Mutating a minibinder against a bacterial plasmid maintenance system killer protein

The surface covered by this binder, on a bacterial plasmid maintenance system killer protein, had three main parts: an arginine-rich helix bearing an exposed tyrosine, a short stretch of valine, two prolines and glycine, and a polar patch where two more arginines lay near an aspartate. The binder was a 94-residue minibinder. None of the designs described here was made or assayed, so all structures and binding effects are predictions.

Target sequence: MADDLFYDRKSKSTRSFPAELRRTARRKLLYLHDAADLQDLRVPPGNRLEALKGNLKGFHSLRINDQWRLVFRWSGGQSYDVQIVDYHR

Starting binder sequence: MSEKLKKLKELKKKVLSGADIIMDLELFLRSSPEAKGIIREDFLESLLEAATKIKAQLPPGDNDSPEEKNLRRDVEDFYGDTKYFVEKIKEELQ

Folding the sequences together gives this model.
Amino acid sequence: MADDLFYDRKSKSTRSFPAELRRTARRKLLYLHDAADLQDLRVPPGNRLEALKGNLKGFHSLRINDQWRLVFRWSGGQSYDVQIVDYHR
Amino acid sequence: MSEKLKKLKELKKKVLSGADIIMDLELFLRSSPEAKGIIREDFLESLLEAATKIKAQLPPGDNDSPEEKNLRRDVEDFYGDTKYFVEKIKEELQ
């Protein structure tokens, strides 16, 4: 899903994601791509960068809206294991 | 549908249109070093003014449903993000 949204491709996984949120998600993915340090992702403030805990320890999230989050790991100056998740159901 | 929810949905549509404009501007600024020389300060100010007007139309938040809280947060975050973006670009135009 995340790769298809980043490259603006239509697929089975992107069809299940709300169409009105696609550009918001792509905007957050561009921030991940461009960031040199994790702290770069604290801005703009609507990202609401958060370090996750518990069984998601080692992951971070950016807000897409209250229901959807961009979740990722950070190492070596870049993101990896990037997922779009239904976070607040 | 309540009048508050209708209003928040109306504002969300404006937010989505505004966010598209901001994203296109961000992509344009990534495209070349010359892009900054084309961006006018009064255009940046008009973007912030539009975001301010959208935020100013928020109805009172008493007893918001979960959907209304989400839409309100989307509008408020758009304003804060637009303000950040405009201020950052204005500094870069020095």
């Amino acid at each position: 899903m995340a790769d298809d949204l980043f490259y603006d491709r239509k697929s089975k996984s992107t069809r299940s994601f709300p169409a009105e949120l696609r550009r918001t998600a792509r905007r957050k993915l561009l921030y991940l791509h461009d960031a040199a340090d994790l702290q770069d992702l604290r801005v703009p403030p609507g990202n609401r960068l958060e370090a996750l805990k518990g069984n998601l320890k080692g992951f971070h999230s950016l807000r897409i809206n209250d229901q959807w989050r961009l979740v990722f790991r950070w190492s070596g100056g870049q993101s990896y294991d990037v997922q779009i998740v239904d976070y607040h159901r | 549908m309540s009048e508050k929810l209708k209003k928040l949905k109306e504002l969300k549509k404006k937010v989505l249109s505004g966010a598209d404009i901001i994203m296109d501007l961000e992509l344009f600024l990534r495209s070349s070093p010359e892009a900054k020389g084309i961006i006018r300060e009064d255009f940046l100010e008009s973007l912030l003014e539009a975001a301010t007007k959208i935020k100013a139309q928020l109805p009172p938040g008493d007893n918001d449903s979960p959907e209304e809280k989400n839409l309100r947060r989307d509008v408020e975050d758009f304003y804060g993000d637009t303000k950040y973006f405009v201020e950052k670009i204005k500094e870069e135009l020095q």

In the starting model, binder helix 1 lay along the arginine-rich helix, meeting target R23, R27, Y31 and D34. Binder helix 4 covered the rest, with Y84 and D81 on the target stretch from V43 to G46, and N70, R73, D74 and D77 on the patch formed by target R48, R63 and D66. Each candidate was built from and compared with the template, meaning the best design so far, which at first was the starting sequence.

The first candidate was A19Q+I22Y, in helix 1, where binder A19 grazed target R27 and I22 rested against it. Computed binding went down sharply. Q19 hydrogen-bonded to target T24 and leaned on R27, but Y22 found no lasting partner. A new hydrogen bond was thus no guarantee of a gain, and the bulky tyrosine may have fitted poorly.

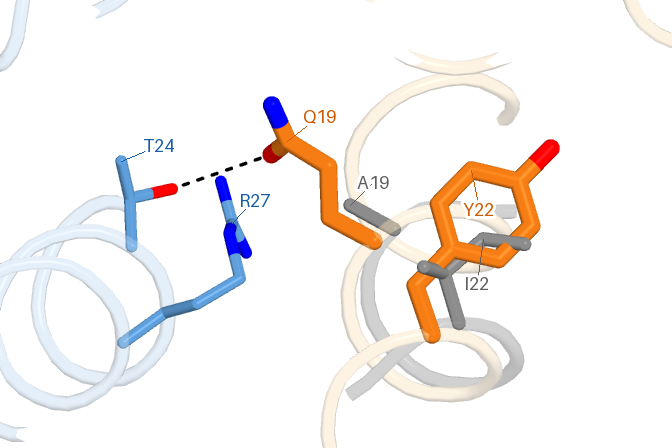
A19Q+I22Y near target T24 and R27, with old side chains in gray, new ones in orange and target residues in blue. Here and below, any dashes link polar atoms that lie close in one sampled model; the text counts only contacts that most of the models share.

In E26Y+Y84M, both helices changed. Binder E26 had formed a salt bridge with target R27 and a hydrogen bond with Y31, while binder Y84 had covered target V43, P44 and P45. The pair was predicted to destabilize the complex severely, and no reliable binding geometry emerged. Tyrosine cannot supply glutamate's charge, and methionine lacks the flat ring that stacks well on prolines, so either loss could have mattered.

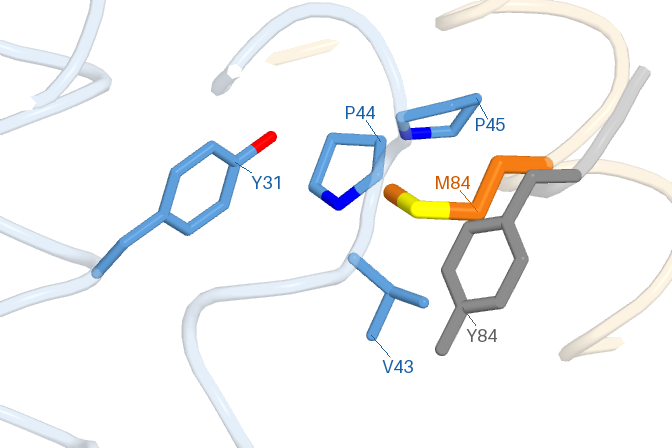
Y84M laid onto the earlier design's pose, with target Y31, V43, P44 and P45.

K69E+D74S altered helix 4, where binder K69 lightly brushed target D66 and binder D74 paired with target R63. Predicted binding was greatly reduced, and the binder's placement became uncertain. Plausibly, serine gave up a useful salt bridge while glutamate brought a negative charge near a target aspartate.

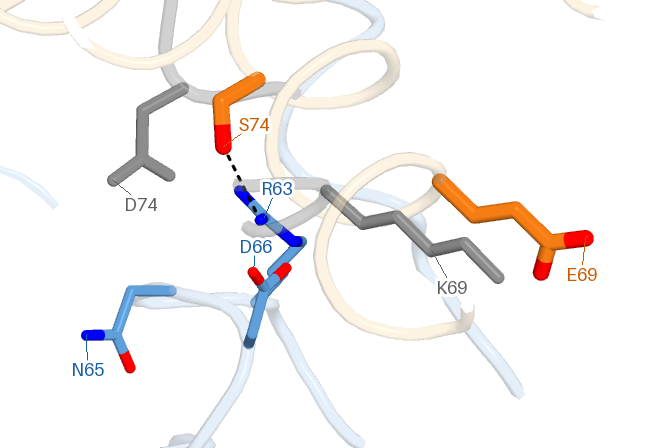
K69E+D74S beside target R63, N65 and D66.

D20Y+D74Q replaced two binder aspartates, which had formed salt bridges with target R23 and R63, respectively. Computed binding fell steeply. The model settled on no dependable pose, perhaps because each helix had lost a charge complementary to the target.

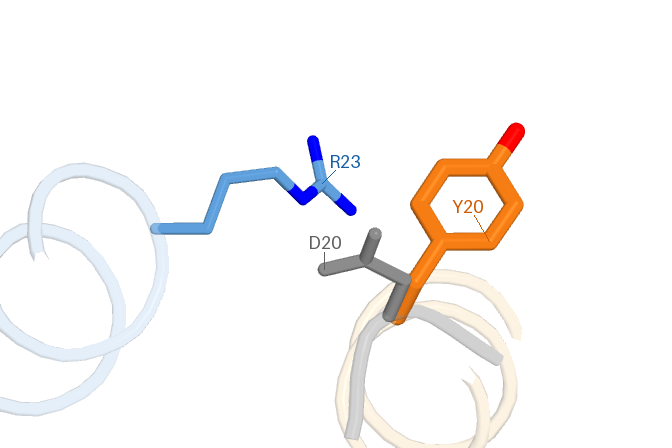
D20Y superimposed on the earlier design's pose, next to target R23.

Next came L16Y+Y84I. Binder L16 had lain against target E20, and Y84 against the target's valine and prolines. The mutations were predicted to diminish binding strongly, leaving no trustworthy contacts to inspect. A short, branched isoleucine probably covers prolines less well than tyrosine does, though L16Y may also have contributed.

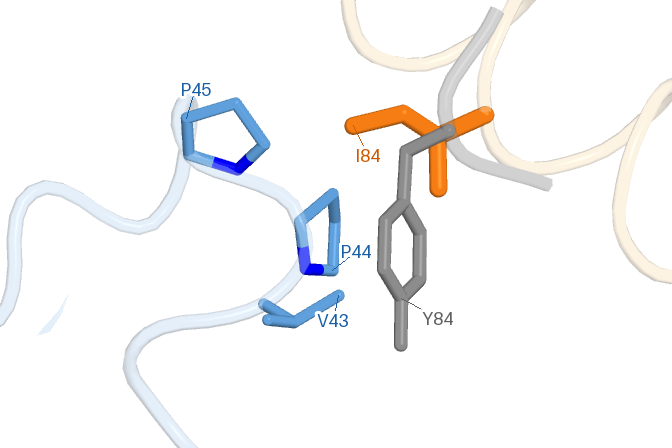
Y84I with target V43, P44 and P45.

E26D+S31R shortened the binder glutamate that touched target R27 and Y31, and replaced a helix 1 serine that had no consistent target contact. Predicted binding was improved, and this candidate became the template. The binder shifted: D26 kept the hydrogen bond to target Y31, binder D24 took over the salt bridge to target R27, and the new R31 paired with target D34. Binder M23 also came to rest on target Y31, while binder I22 left target R27. The added charge pair, the new seating or both may explain the gain.

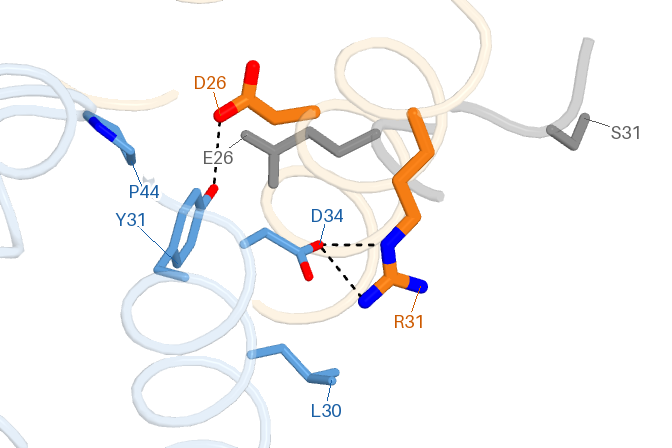
E26D+S31R, with the old binder laid onto the new pose, near target L30, Y31, D34 and P44.

R73Y+D74Y acted on the polar patch. Binder R73 had formed a salt bridge with target D66 while lying against the like-charged R48 and R63, and binder D74 had paired with R63. Computed binding went down. Y73 still lay against both target arginines, but Y74 made only glancing contact and binder N70 lost its hydrogen bond to R63. Relieving repulsion apparently did not repay the loss of two salt bridges there.

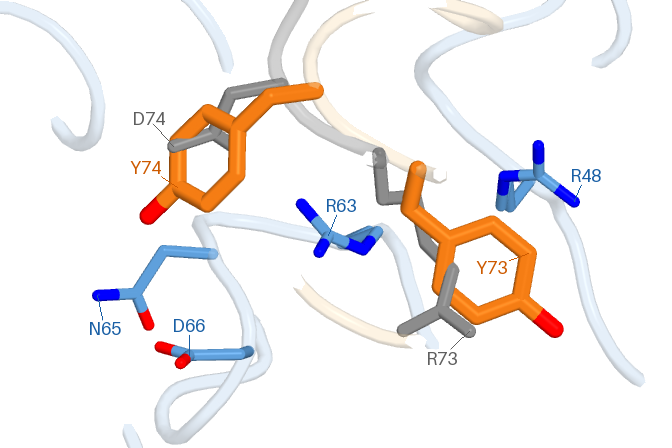
R73Y+D74Y among target R48, R63, N65 and D66.

D26L+D81E changed the binder aspartate bonded to target Y31 and another, in helix 4, that touched target P44 and hydrogen-bonded to the G46 backbone. Predicted binding was essentially unchanged, so the template stayed. In a shifted pose, L26 only skimmed target L30, while E81 reached target R27 and Y31. The longer acid seems to have compensated by taking over the hydrogen bond to the tyrosine.

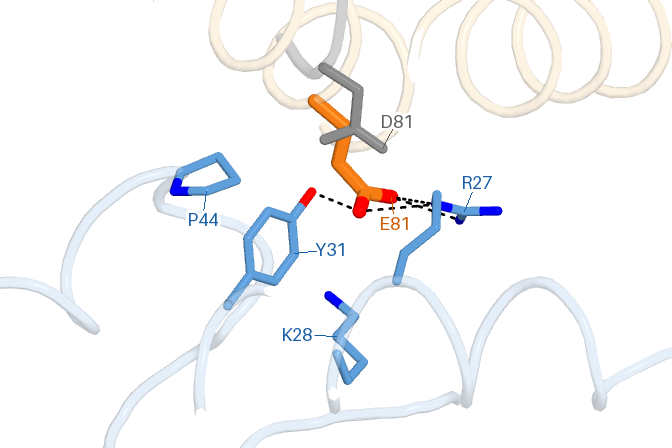
D81E, with the old binder laid onto the new pose, near target R27, K28, Y31 and P44.

In L27Y+N70R, the binder leucine had nestled against target L30 and Y31, and the asparagine had hydrogen-bonded to target R63 and the D66 backbone. This candidate was predicted to destabilize the complex greatly and could not be placed with confidence. Tyrosine may have crowded the leucine's site, and arginine would have brought positive charge toward target R63.

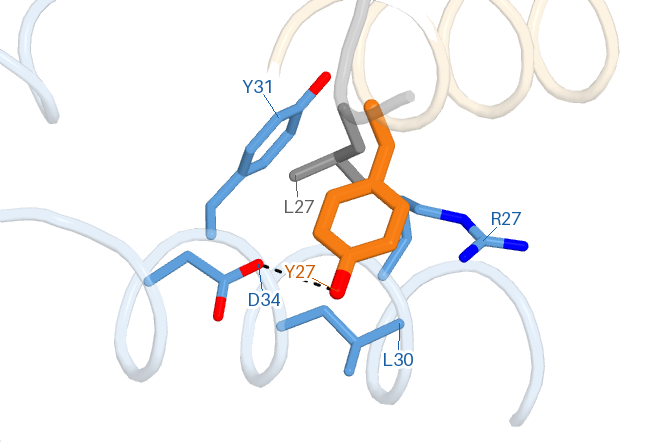
L27Y beside target R27, L30, Y31 and D34.

M23W+R73K exchanged the binder methionine lying on target R27 and Y31 and the binder arginine paired with target D66. Computed binding dropped far below the template's. With no reliable pose, contacts could not explain why. Tryptophan may have been too large, and lysine, although still positive, lacks the flat end group with which arginine can stack on other arginines.

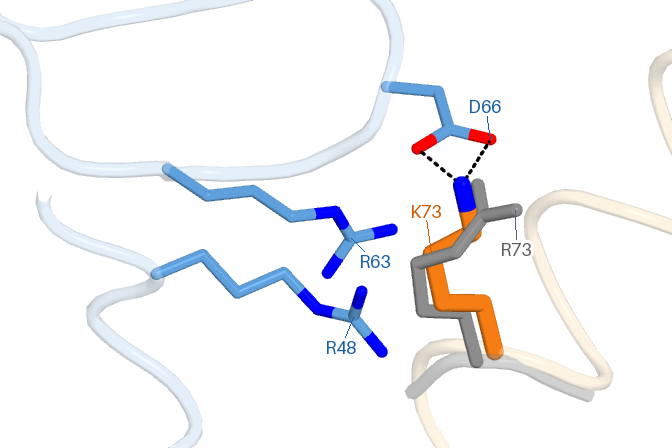
R73K with target R48, R63 and D66.

D74N+G80W involved the binder's salt bridge from D74 to target R63 and a helix 4 glycine that scarcely reached target P45. Predicted binding was much reduced. W80 did contact P45, but N74 barely met R63, and binder N70 lost its hydrogen bond to the target D66 backbone. Asparagine keeps aspartate's shape without its charge, so the missing charge is a likely cause, though the tryptophan might also have disturbed the helix's seating.

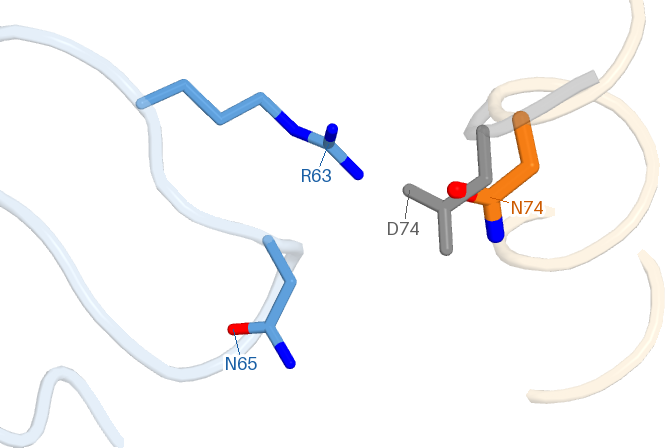
D74N near target R63 and N65.

L27W+R30A changed neighboring turns of helix 1. Binder L27 had touched target L30 and Y31, while binder R30 had lain on Y31 and hydrogen-bonded to the target backbone at D40 and V43. The pair was predicted to diminish binding severely, and the pose was left unresolved. Alanine cannot make those side-chain hydrogen bonds, and tryptophan may have overfilled the leucine's space.

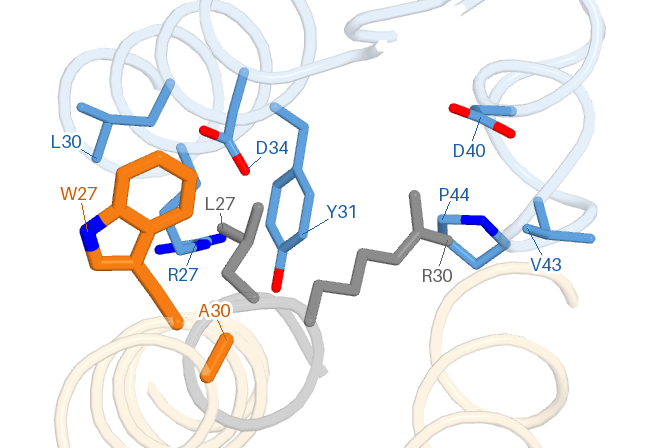
L27W+R30A with target R27, L30, Y31, D34, D40, V43 and P44.

D20G+R31N replaced the binder aspartate resting on target R27 and the binder arginine paired with target D34. Computed binding held about level, and the template was kept. Both new residues made only faint contact, while binder L27 gained contact with target R27. Neither old side chain appeared indispensable, which cautions against crediting the earlier gain to the R31 salt bridge alone.

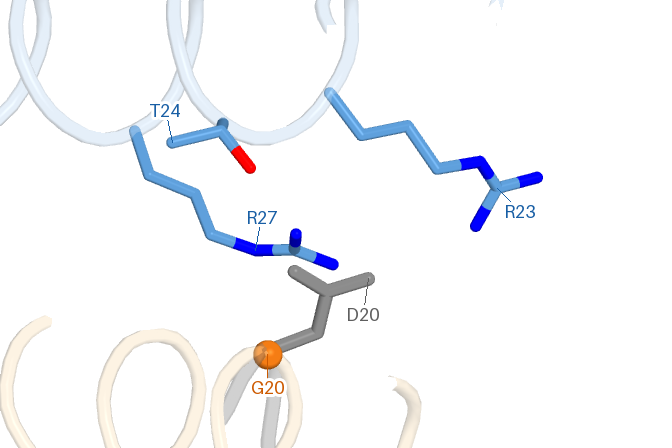
D20G near target R23, T24 and R27.

In D20L+G80A, the old binder residues were the aspartate on target R27 and the glycine at the edge of target P45. The mutations were predicted to boost binding, and both were carried into a new template. L20 lay against target R23 and R27, and A80 settled onto P45. Arginine has a hydrocarbon stem that leucine can cover, while alanine adds a small nonpolar contact and favors a helix more than glycine does. Either effect could have produced the gain.

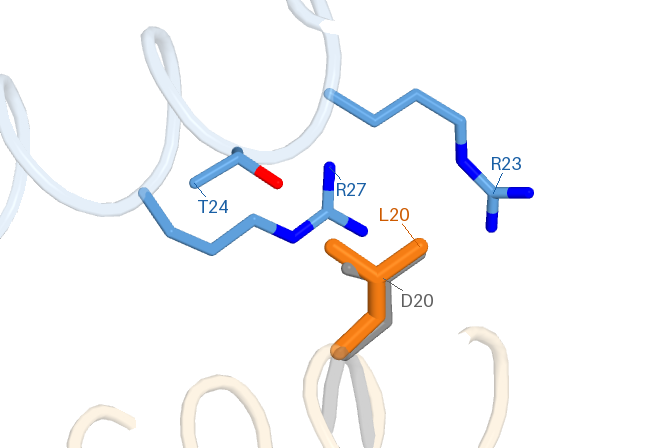
D20L beside target R23, T24 and R27.

L29T+D81N combined a helix 1 position lacking steady target contact with the binder aspartate on target P44 and G46. Predicted binding stayed about the same, and neither mutation was kept. T29 also had no regular partner, while N81 preserved both the P44 contact and the hydrogen bond to the G46 backbone. This suggests that position 81 could do its job without a charge.

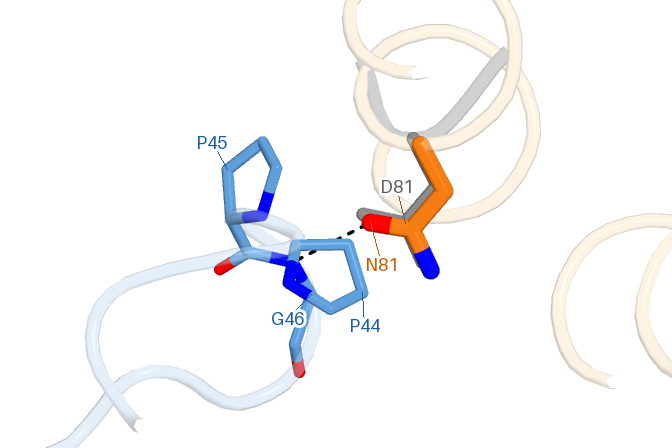
D81N with target P44, P45 and G46.

R31S+N70D changed binder R31, which by now only grazed target D34, and binder N70, which hydrogen-bonded to target R63 and D66. Computed binding went down by a large margin. S31 made no lasting contact, and D70 gained a salt bridge to R63 but sat close to the negative D66. A neutral amide probably suits this spot because it can bond to oppositely charged neighbors without repelling either.

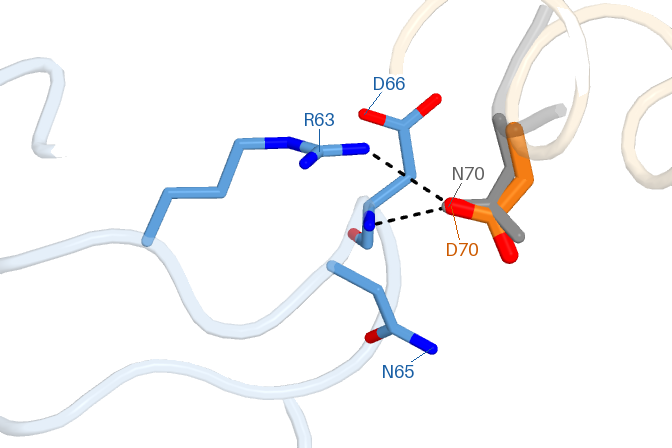
N70D among target R63, N65 and D66.

L20D+R31S restored two starting residues, replacing the binder leucine on target R23 and R27 and the binder arginine near target D34. Predicted binding was reduced. D20 formed salt bridges with both target arginines, and S31 again had no steady partner. Nonpolar cover may be worth more here than exposed charge pairs, which compete with water, although the effect of R31S could not be separated out.

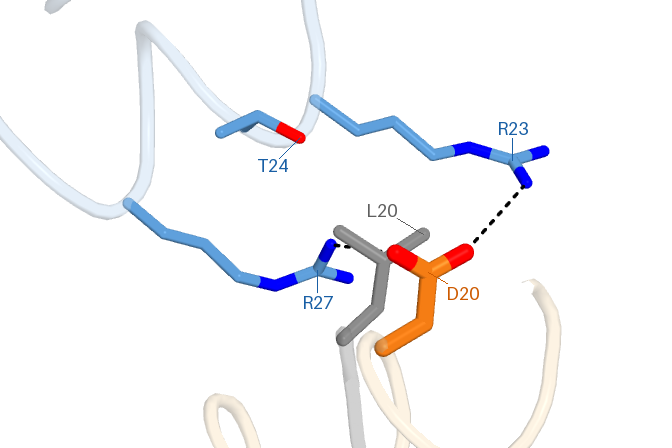
L20D next to target R23, T24 and R27.

D74W+Y84W put tryptophans in place of the binder aspartate paired with target R63 and the binder tyrosine over target V43, P44 and P45. The candidate was predicted to destabilize the complex. W84 retained the tyrosine's partners, whereas W74 touched target L21 and T24 instead of R63. The lost salt bridge therefore seems the likelier cause.

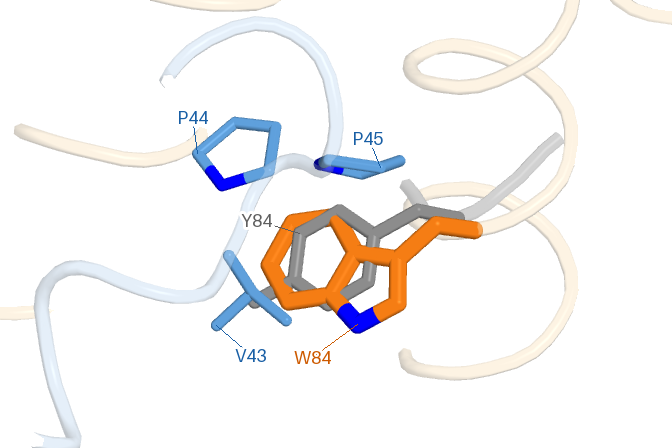
Y84W beside target V43, P44 and P45.

L27I+D81M altered the binder leucine set among target R27, L30 and Y31 and the binder aspartate on target P44 and G46. Computed binding declined sharply. I27 kept the same neighbors, and M81 still touched P44 but made no hydrogen bond to G46. Since the candidates with asparagine or glutamate at 81 had held level, losing a polar group there may have been costly, though isoleucine's weaker preference for helices could also have counted.

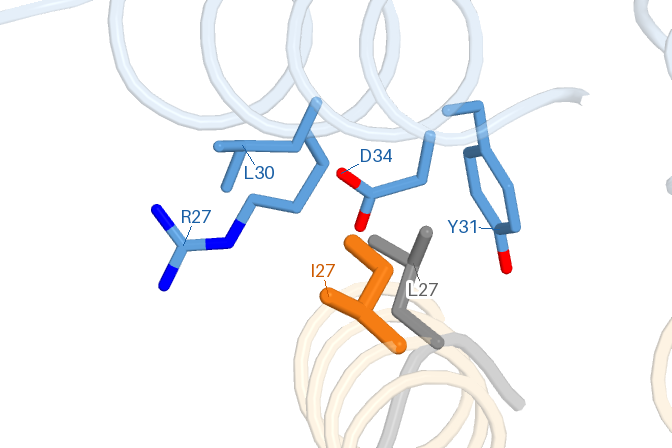
L27I with target R27, L30, Y31 and D34.

The best design overall carried D20L+E26D+S31R+G80A. Its predicted binding was greatly improved over the start, and its interface was modelled with confidence.

Final binder sequence: MSEKLKKLKELKKKVLSGALIIMDLDLFLRRSPEAKGIIREDFLESLLEAATKIKAQLPPGDNDSPEEKNLRRDVEDFYADTKYFVEKIKEELQ

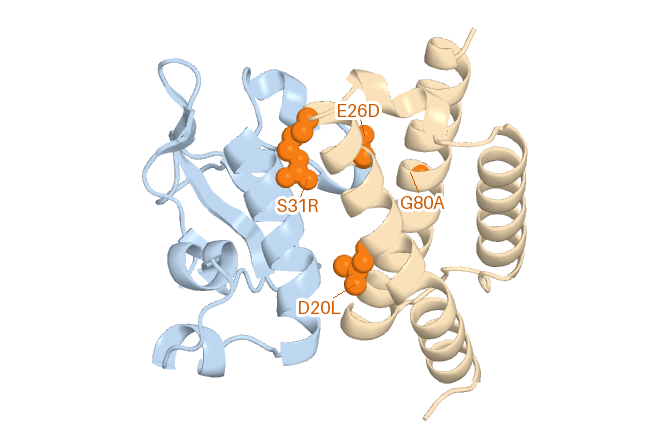
The whole final complex, with the target in pale blue, the binder in pale orange and side chains that differ from the start as orange spheres.

Along the target's arginine-rich helix, the predictions favored medium-sized nonpolar binder residues, L20, M23 and L27, over target R23, R27, L30 and Y31. Polar binder residues surrounded them: D24 paired with target R27, D26 bonded to target Y31, and R30 reached the target V43 backbone. Binder R31 was retained, but its role was less clear. Over the target's prolines, the preferred arrangement was a small alanine at binder position 80, a hydrogen-bonding side chain at 81 and an aromatic ring at 84. At the polar patch, it was acidic D74 and D77 facing the target arginines, with neutral N70 and positive R73 engaging target D66.

The most consistent warning was against removing the acid at binder position 74, since every candidate that did so had lower predicted binding. The predictions also disfavored candidates with large aromatics at 22, 23, 27 or 80, a charge at 70, or a nonaromatic residue at 84. Because the mutations came in pairs, these preferences remain inferences, but together they point to keeping the charge network of helix 4 intact while adding modest nonpolar contact on the target's arginine stems and prolines.